Our target is an acyltransferase from Paenibacillus, and our binder is a 78-residue minibinder. Every structure here is computed, and every verdict on binding is a prediction drawn from such models, not a measurement.

Target sequence: MSGKITLGSYIHVAAYSALYGGDQGIFIEDFANISSRVSIYSISDDYSGETMTNPMVPEKYKHVTSEPIRIEKHSLIGSGSIVMPGVTIREGSSFGAFSFIKNDSNEWSINAGIPSKELKKRSMQALVLEQKWLEERGGLE

Starting design: DNYSNVSVVGVEISVERISKNERKVKYTFYFDDGSRKTYVKIVPKGEPVTITVNTAKGKVKVTFELTDKGKITVEEKQ

Computed backbone of the complex, before any changes:
């Protein structure tokens, strides 16, 4: 883990996950669930071949992407997935295991693949259950 | 705590809301020998809380702070 990471309430980042927040940060909102061995990169080297890479090379020869990553409420990222700089994982979207996530998702969608693509709509029942649970606990305090 | 023979290879994090002014954070270090260590901390608003572990690659400090916006910021230094 490196850089600054911002976490909402009732979040879980499961075992062996790695978060690289850089100077732009990784923002994880309430009820988001990040499964095991997920790698989240707000910083990436240049894969095009136009510039050099790795920390042993002076900065003037490199172009490192640094963009924030936002993981919105009730999102679910499957085990072994990779999230690239600048991605917004929108509310309620889910990703199957080993997804390569390089583009924004749609709200309440089910996604998978390398690179990830939307497969279908995801049920919003989690919002109903959240409200029921919060009422049982006397609401947010 | 002293983990001088191992290195951190992963983390596990959870955050639970206690009140608007307090969060409960669980933070687990996963080490390259297959072992792990879990810390449970109460983080009051405006009062940073730090975990320090000594590893084979040096001292690792993880600081938690509950912001005015009700979010936990986490920063790791080595």
């Amino acid at each position: 883990m490196s850089g600054k990471i911002t976490l909402g309430s009732y979040i879980h980042v499961a075992a062996y996950s790695a978060l690289y927040g850089g100077d732009q940060g990784i923002f994880i909102e309430d009820f988001a669930n990040i499964s095991s061995r997920v790698s989240i990169y707000s910083i990436s080297d240049d894969y095009s071949g136009e510039t050099m890479t790795n920390p042993m090379v002076p900065e003037k020869y490199k172009h490192v992407t640094s963009e924030p990553i936002r993981i919105e409420k009730h999102s679910l990222i499957g085990s072994g997935s990779i999230v690239m700089p600048g991605v917004t994982i929108r509310e309620g979207s889910s990703f199957g295991a080993f997804s390569f996530i390089k583009n924004d998702s749609n709200e309440w969608s089910i996604n998978a693949g390398i690179p990830s693509k939307e497969l279908k709509k995801r049920s919003m029942q989690a919002l109903v259950l959240e409200q029921k649970w919060l009422e049982e606990r006397g609401g947010l305090e | 705590d002293n983990y001088s023979n191992v290195s951190v290879v992963g983390v596990e994090i959870s955050v639970e809301r206690i009140s608007k002014n307090e969060r409960k954070v669980k933070y687990t270090f996963y080490f390259d020998d297959g072992s792990r260590k879990t810390y449970v901390k109460i983080v009051p608003k405006g009062e940073p809380v730090t975990i320090t572990v000594n590893t084979a690659k040096g001292k690792v400090k993880v600081t938690f702070e509950l912001t005015d916006k009700g979010k936990i910021t986490v920063e790791e230094k080595q």

The starting design meets the target mainly through two of its strands. In the first, binder residues 9 to 17 run alongside target residues 10 to 17. Backbone hydrogen bonds join binder Val11, Ile13 and Val15 to that stretch, while the side chain of binder Glu12 hydrogen-bonds to target His12. In the last strand, binder Ile72 and Val74 pair with target Leu7 and Ile5, and binder Lys71 forms salt bridges with target Glu29 and Asp30. Between them, binder Tyr30 covers target Ala15 and Tyr16, and binder Arg23 hydrogen-bonds to target Ser9.

In each trial we make a few swaps together in the working design. If the prediction improves, the swaps stay; otherwise we discard them.

## Trial 1: Ser14Lys/Tyr30Glu/Glu75Gln

Ser14Lys/Tyr30Glu/Glu75Gln is predicted to make the binder bind the target worse, so the working design stays as it is. Binder Lys14 still touches target His12, as Ser14 did. Glu30 stays beside target Ala15 and Tyr16 and even gains a hydrogen bond to the backbone of Tyr16. Gln75 loses only a slight touch on target Gly3. One plausible cost is the loss of an aromatic ring at position 30, though the trial doesn't isolate it.

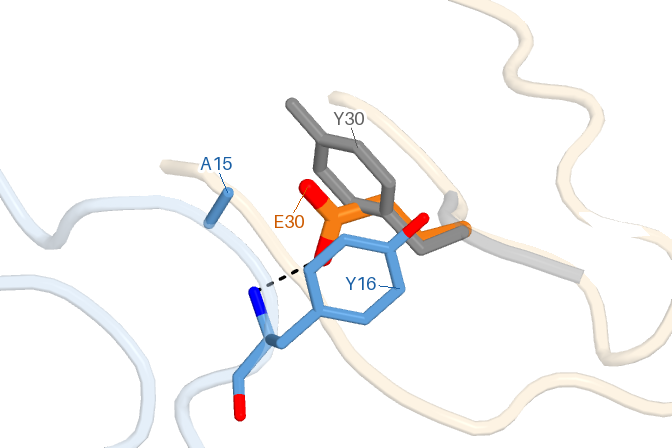
Close-up of Tyr30Glu beside target Ala15 and Tyr16, with the old side chain in gray, the new one in orange and the target in blue. These views use one predicted model apiece and draw its polar contacts as dashes; a bond that most other predictions lack is treated as absent in the text.

## Trial 2: Glu12Ser/Glu16Pro/Val62Leu

The modelled verdict on Glu12Ser/Glu16Pro/Val62Leu is a severely impaired binder, and we drop all three swaps. Before the change, binder Glu12 hydrogen-bonds to target His12, Glu16 lies against target Tyr10, and Val62 just reaches target Met1. Afterwards the model finds no placement we can trust, so there are no new contacts to read. Proline lacks the backbone N–H that strand pairing uses, which may well contribute.

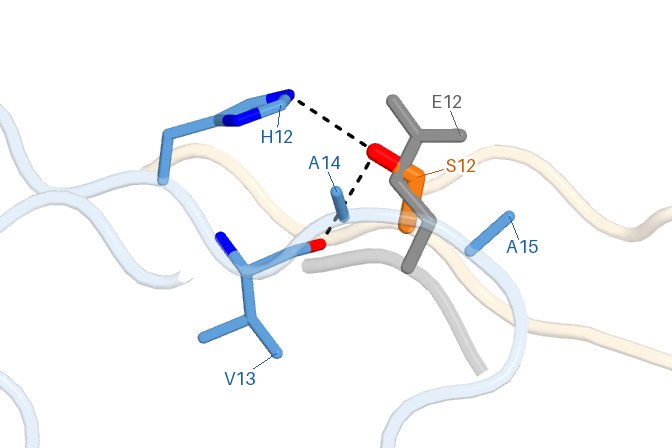
Close-up of Glu12Ser near target His12, Val13, Ala14 and Ala15.

## Trial 3: Glu12Trp/Ile13Leu/Val74Gln

With Glu12Trp/Ile13Leu/Val74Gln, the binder may well bind the target far less avidly, so the working design is unchanged. The swaps touch both contact strands: Glu12 at target His12 and Ala14, Ile13 at target Val13, and Val74 at target Met1 and Leu7. Again the model doesn't settle on a reliable pose. Tryptophan is bulky and carries no charge, so it probably can't stand in for glutamate beside the histidine, but the blame could equally lie with glutamine at greasy position 74.

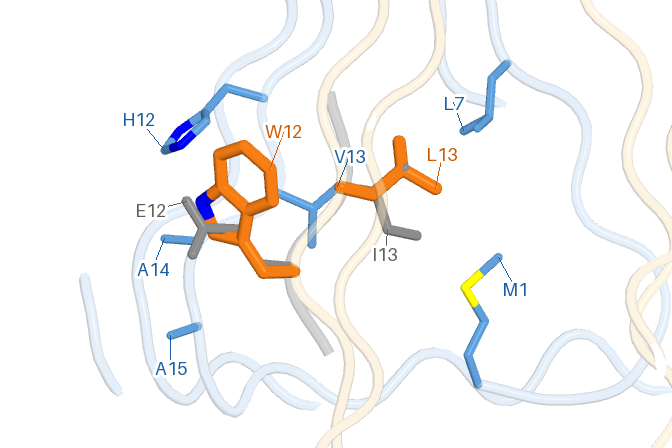
Close-up of Glu12Trp/Ile13Leu near target Met1, Leu7, His12, Val13, Ala14 and Ala15.

## Trial 4: Val9Glu/Ile72Glu/Glu75Asn

As a result of Val9Glu/Ile72Glu/Glu75Asn, predicted affinity decreases sharply, and none of the swaps is kept. Binder Glu9 still touches target Tyr16. Ile72, however, used to sit against target Leu7 and pair with its backbone; Glu72 holds no lasting contact. The whole binder shifts: Val11 loses its backbone bonds to target Tyr16 and Ser17, and Ile13 leaves target Val13 for Met1. A charged side chain suits a leucine poorly, which may be why the last strand lets go.

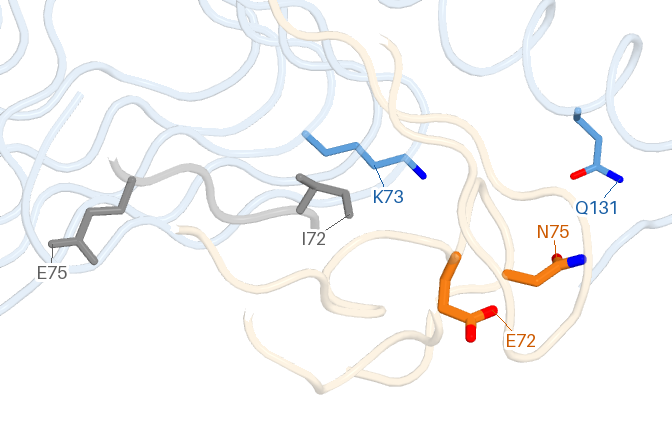
Close-up of Ile72Glu/Glu75Asn with target Lys73 and Gln131, the old binder laid onto the new pose.

## Trial 5: Glu16Asp/Tyr30Glu/Ile72Gln

In silico, Glu16Asp/Tyr30Glu/Ile72Gln should lower affinity for the target by a wide margin, so we go back to the working design. The residues replaced are Glu16, against target Tyr10; Tyr30, over target Ala15 and Tyr16; and Ile72, on target Leu7. No dependable pose emerges for the variant. Glutamine is uncharged but still polar, so a poor match to the leucine is again a reasonable suspicion, with two other swaps in play.

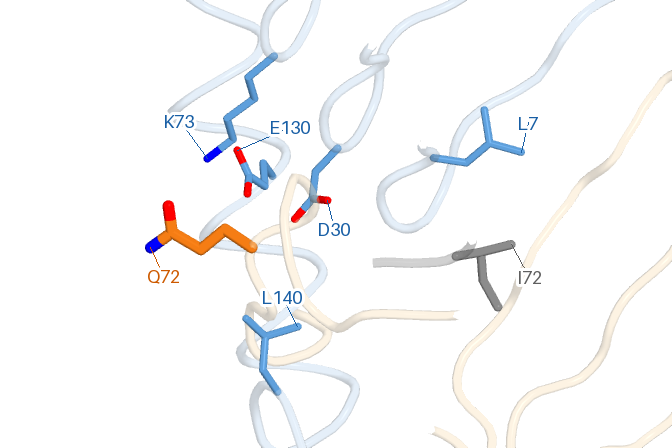
Close-up of Ile72Gln with target Leu7, Asp30, Lys73, Glu130 and Leu140, the variant laid onto the earlier design's pose.

## Trial 6: Glu12Tyr/Ile13Glu/Glu76Ala

Glu12Tyr/Ile13Glu/Glu76Ala is predicted to make the binder bind the target much worse, and the swaps are discarded. Binder Tyr12 still touches target His12 but loses the hydrogen bond. Glu13 now pairs through its backbone with target Ile11 instead of Val13, so the strand has changed register. Val11 loses its backbone bonds, Val15 loses target Leu7, and Ala76 keeps only a trace of contact with target Met1. Putting a charge where Ile13 met a valine may help to unsettle the strand.

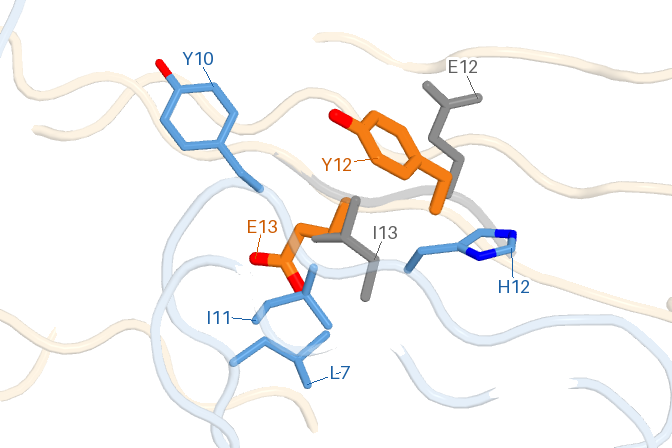
Close-up of Ile13Glu/Glu12Tyr with target Leu7, Tyr10, Ile11 and His12, the old binder laid onto the new pose.

## Trial 7: Val9Ile/Arg23Met/Glu75Asp

The computed verdict on Val9Ile/Arg23Met/Glu75Asp is an impaired binder, so nothing carries forward. Binder Ile9 rests on target Tyr16 just as Val9 did. Met23 still touches target Ser9 but no longer hydrogen-bonds to it, and Asp75 loses the faint touch on target Gly3. Elsewhere there are gains, including a hydrogen bond from binder Arg17 to Ser9, while Val15 loses target Ile11. Giving up a polar partner for the serine is a likely part of the cost.

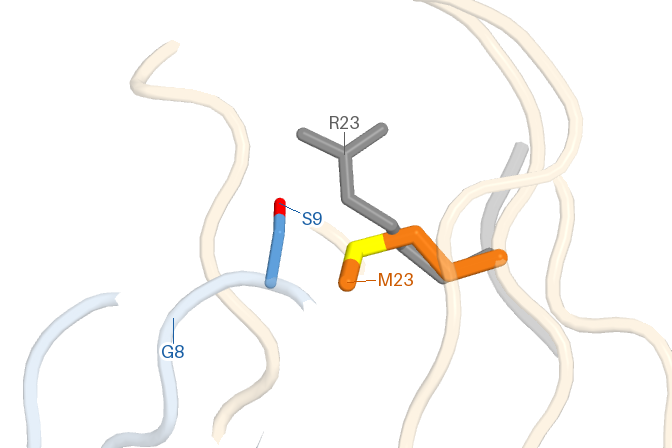
Close-up of Arg23Met near target Gly8 and Ser9.

## Trial 8: Ile18Thr/Arg23Met/Tyr27Arg

With Ile18Thr/Arg23Met/Tyr27Arg, the binder may well bind the target far less avidly, and the working design stands. Binder Ile18 has no lasting target contact to lose, but Arg23 has its hydrogen bond to target Ser9 and Tyr27 its contact with target Met1. The model offers no trustworthy pose to show what replaces them. Arginine is a poorer partner than tyrosine for a greasy methionine, which may add to the loss at position 23.

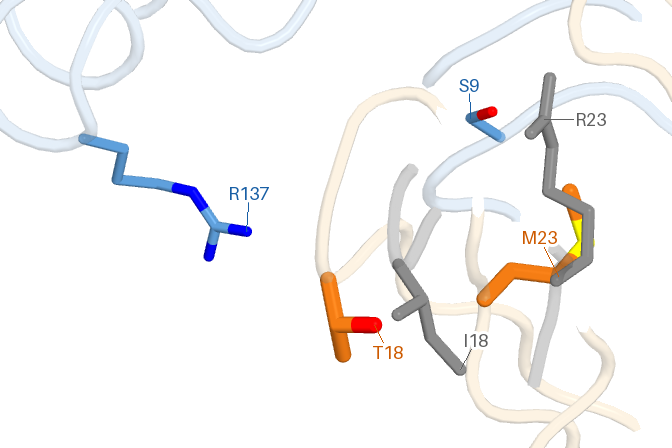
Close-up of Arg23Met/Ile18Thr near target Ser9 and Arg137.

## Trial 9: Ile13Gly/Arg17His/Tyr27Leu

As a result of Ile13Gly/Arg17His/Tyr27Leu, predicted affinity falls steeply, so all three swaps go. Binder His17 is busy: it hydrogen-bonds to target Ser9 and Glu141 and keeps its backbone bond to Tyr10. Gly13 retains the backbone bond to target Val13 but has no side chain to cover it, and Leu27 loses target Met1. The new polar contacts evidently don't make up the difference; lost greasy cover is the likelier reason.

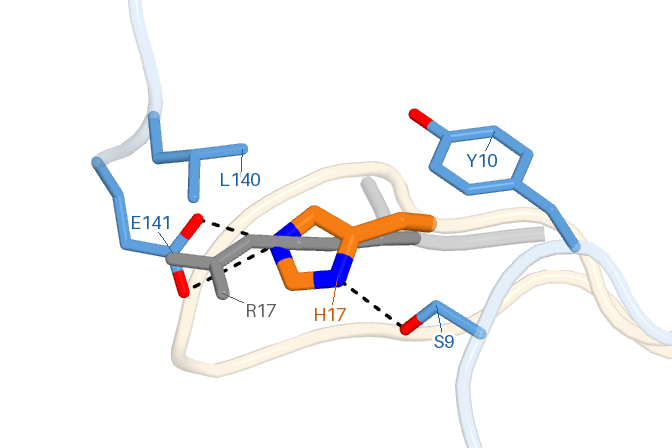
Close-up of Arg17His near target Ser9, Tyr10, Leu140 and Glu141.

## Trial 10: Ile13Val/Val62Ala/Glu76Gln

In silico, Ile13Val/Val62Ala/Glu76Gln should leave affinity for the target about the same; with no gain, the swaps aren't adopted. Binder Val13 keeps its backbone bond and its contact with target Val13, and also reaches target Leu7. Gln76 still touches target Met1, while Ala62 loses only a slight contact there. Valine is greasy like isoleucine, so the similar result makes sense.

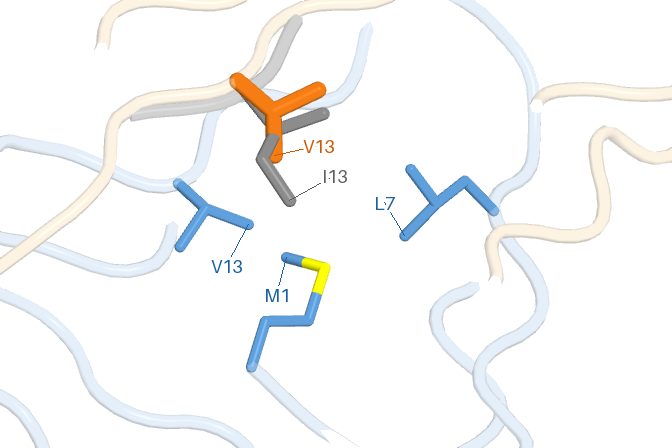
Close-up of Ile13Val near target Met1, Leu7 and Val13.

## Trial 11: Ile13Leu/Arg17Lys/Ile18Asn

Ile13Leu/Arg17Lys/Ile18Asn is predicted to make the binder bind the target about as well as before, and the working design remains in place. Binder Leu13 turns to target Met1 and Leu7 while keeping its backbone bond to Val13. Lys17 gives up target Glu141 but adds a backbone bond to Arg137. Position 18 stays clear of the target. Binder Val9 loses Tyr16, so gains and losses seem to balance. Since leucine is tolerated at 13 here, suspicion in Trial 3 shifts towards its other two swaps.

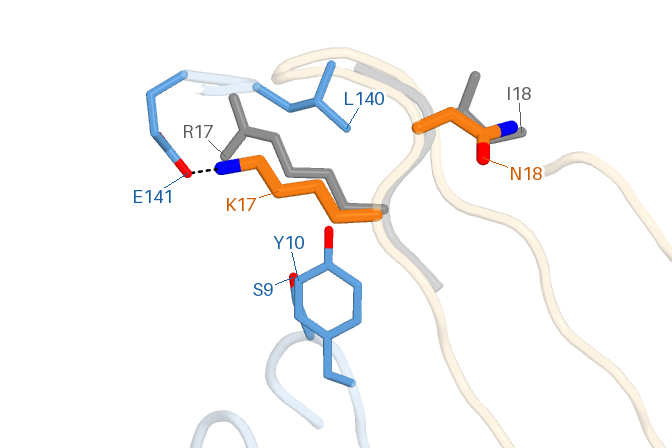
Close-up of Arg17Lys/Ile18Asn near target Ser9, Tyr10, Leu140 and Glu141.

## Trial 12: Ser7Val/Val9Glu/Arg17Lys

The modelled verdict on Ser7Val/Val9Glu/Arg17Lys is an improved binder, and all three swaps enter the working design. Binder Glu9 keeps its place against target Tyr16 and adds a hydrogen bond, which valine's side chain cannot form. Lys17 stays near target Tyr10 and Glu141 and gains a backbone bond to Arg137. Val7 doesn't touch the target. Ile13 picks up target Met1 and Leu7, though binder Val74 and Glu76 let go of Met1. The new bond at position 9 is a plausible contributor, not a proven one.

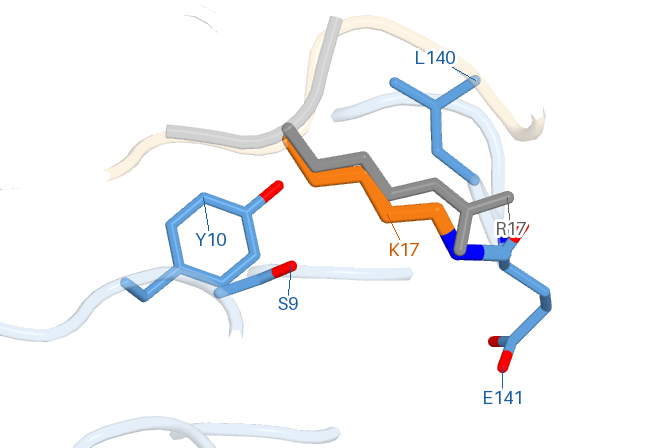
Close-up of Arg17Lys near target Ser9, Tyr10, Leu140 and Glu141.

## Trial 13: Glu12Gln/Ile18Val/Tyr30Phe

With Glu12Gln/Ile18Val/Tyr30Phe, the binder may well bind the target less avidly, so the Trial 12 design remains the working design. Binder Gln12 exchanges its hydrogen bond with target His12 for one to the backbone of Ala15. Phe30 covers the same two target residues as Tyr30, and position 18 still makes no contact. Binder Glu9 also loses its bond to target Tyr16. Losing the negative charge beside the histidine may matter.

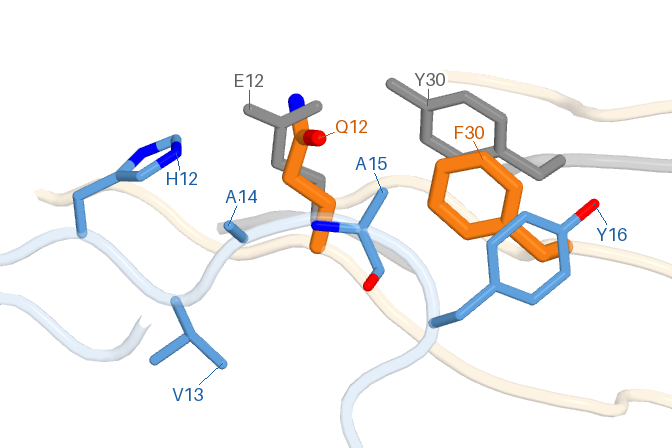
Close-up of Glu12Gln/Tyr30Phe near target His12, Val13, Ala14, Ala15 and Tyr16.

## Trial 14: Glu9Arg/Val11Tyr/Glu12Asp

As a result of Glu9Arg/Val11Tyr/Glu12Asp, predicted affinity roughly holds, and we keep the working design. Binder Arg9 touches target Tyr16 without the hydrogen bond. Tyr11 gives up its backbone bond to Tyr16 but reaches target Met1, and its side chain bonds to the backbone of Ser17 and Leu19. Asp12 keeps the bond to His12, as its matching acid group would allow. Binder Ile13 loses Met1 and Leu7, so the contacts again look like a trade.

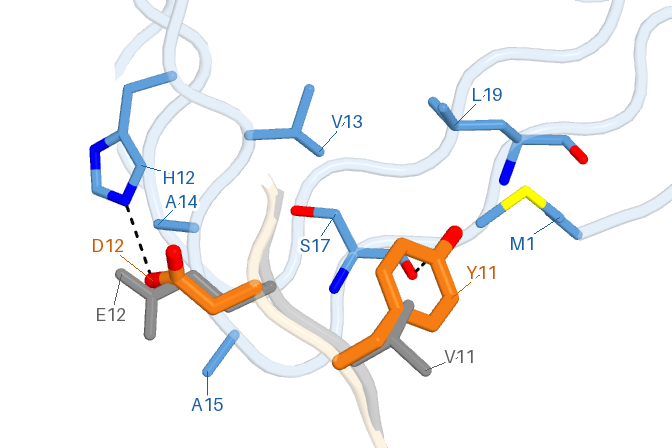
Close-up of Val11Tyr/Glu12Asp near target Met1, His12, Val13, Ala14, Ala15, Ser17 and Leu19.

## Trial 15: Ile13Tyr/Val15Met/Tyr30Phe

In silico, Ile13Tyr/Val15Met/Tyr30Phe should greatly lower affinity for the target, so the swaps are rejected. Binder Tyr13 and Phe30 keep the contacts of the residues they replace. Met15 keeps its backbone bonds, but its side chain leaves target Leu7 and Ile11 for Ser9. Binder Glu76 even gains contact with Met1. The lost greasy contacts at 15 may hurt, yet they don't obviously account for so large a drop.

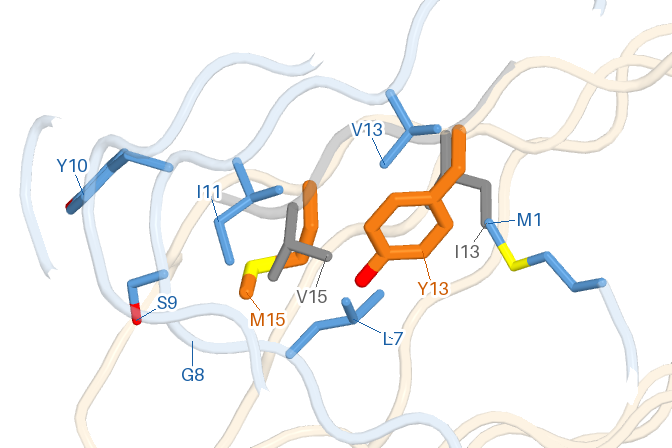
Close-up of Ile13Tyr/Val15Met near target Met1, Leu7, Gly8, Ser9, Tyr10, Ile11 and Val13.

## Trial 16: Val11Glu/Ser35Arg/Glu75Asp

Val11Glu/Ser35Arg/Glu75Asp is predicted to make the binder bind the target better, and the three swaps join the working design. Binder Val11 held a backbone bond to target Tyr16. Glu11 loses it, but its side chain hydrogen-bonds to the backbone of target Met1, something valine cannot do. Arg35 and Asp75 make no lasting contact with the target, so the contacts point to position 11 without ruling out help from the others.

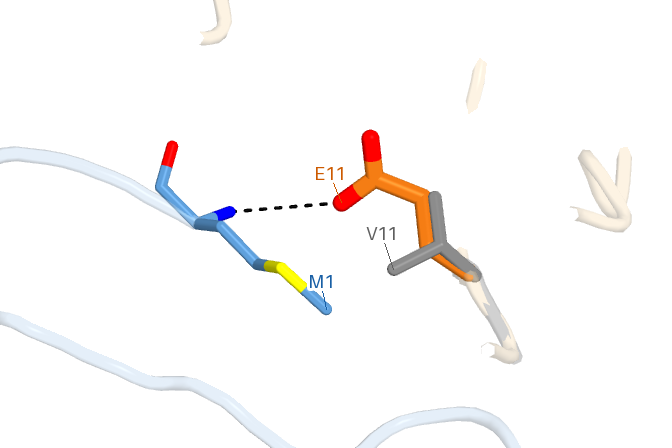
Close-up of Val11Glu near target Met1.

## The design we end with

The working design after Trial 16 is the best overall, and its predicted gain over the start is large. It carries Ser7Val, Val9Glu, Val11Glu, Arg17Lys, Ser35Arg and Glu75Asp.

Final design: DNYSNVVVEGEEISVEKISKNERKVKYTFYFDDGRRKTYVKIVPKGEPVTITVNTAKGKVKVTFELTDKGKITVDEKQ

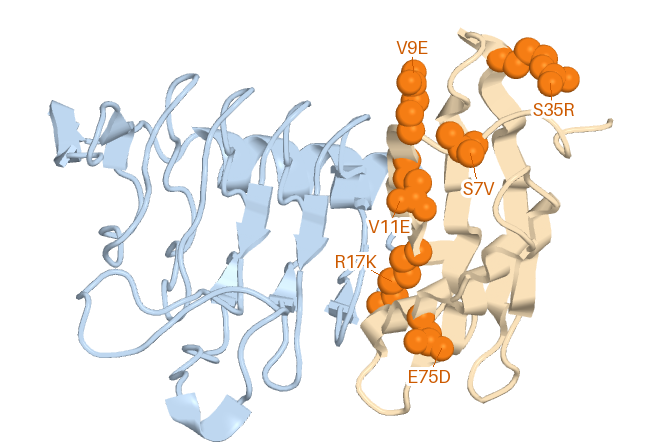
The whole final complex, with the target in pale blue, the binder in pale orange and the side chains that differ from the start as orange spheres.

## What this target wants from a binder

The predictions favor a first strand that alternates in character. Binder positions 9, 11 and 12 do well with acids: Glu9 for target Tyr16, Glu11 for the backbone of Met1, and Glu12 for His12. Aspartate seems acceptable at 12, whereas serine, tryptophan, tyrosine and glutamine all appear in weaker variants. The acids at 9 and 11 are less strictly required, since arginine and tyrosine there, tried together, roughly hold affinity.

Position 13 wants a mid-sized greasy side chain: isoleucine, valine and leucine all serve, while glycine, glutamate and tyrosine occur only in much weaker variants. Valine is the safe choice at 15. Lysine works at 17, near target Tyr10 and Glu141.

In the last strand, keep Ile72 on target Leu7; both polar replacements come with large predicted losses. Keep Lys71 too, for its salt bridge to target Glu29, although it is never tested. Arg23 for target Ser9 and Tyr30 over Ala15 and Tyr16 also look worth keeping, since every variant that changes them is predicted to be weaker. Because swaps always arrive in groups, these are well-supported suspicions, and single swaps would be the way to settle them.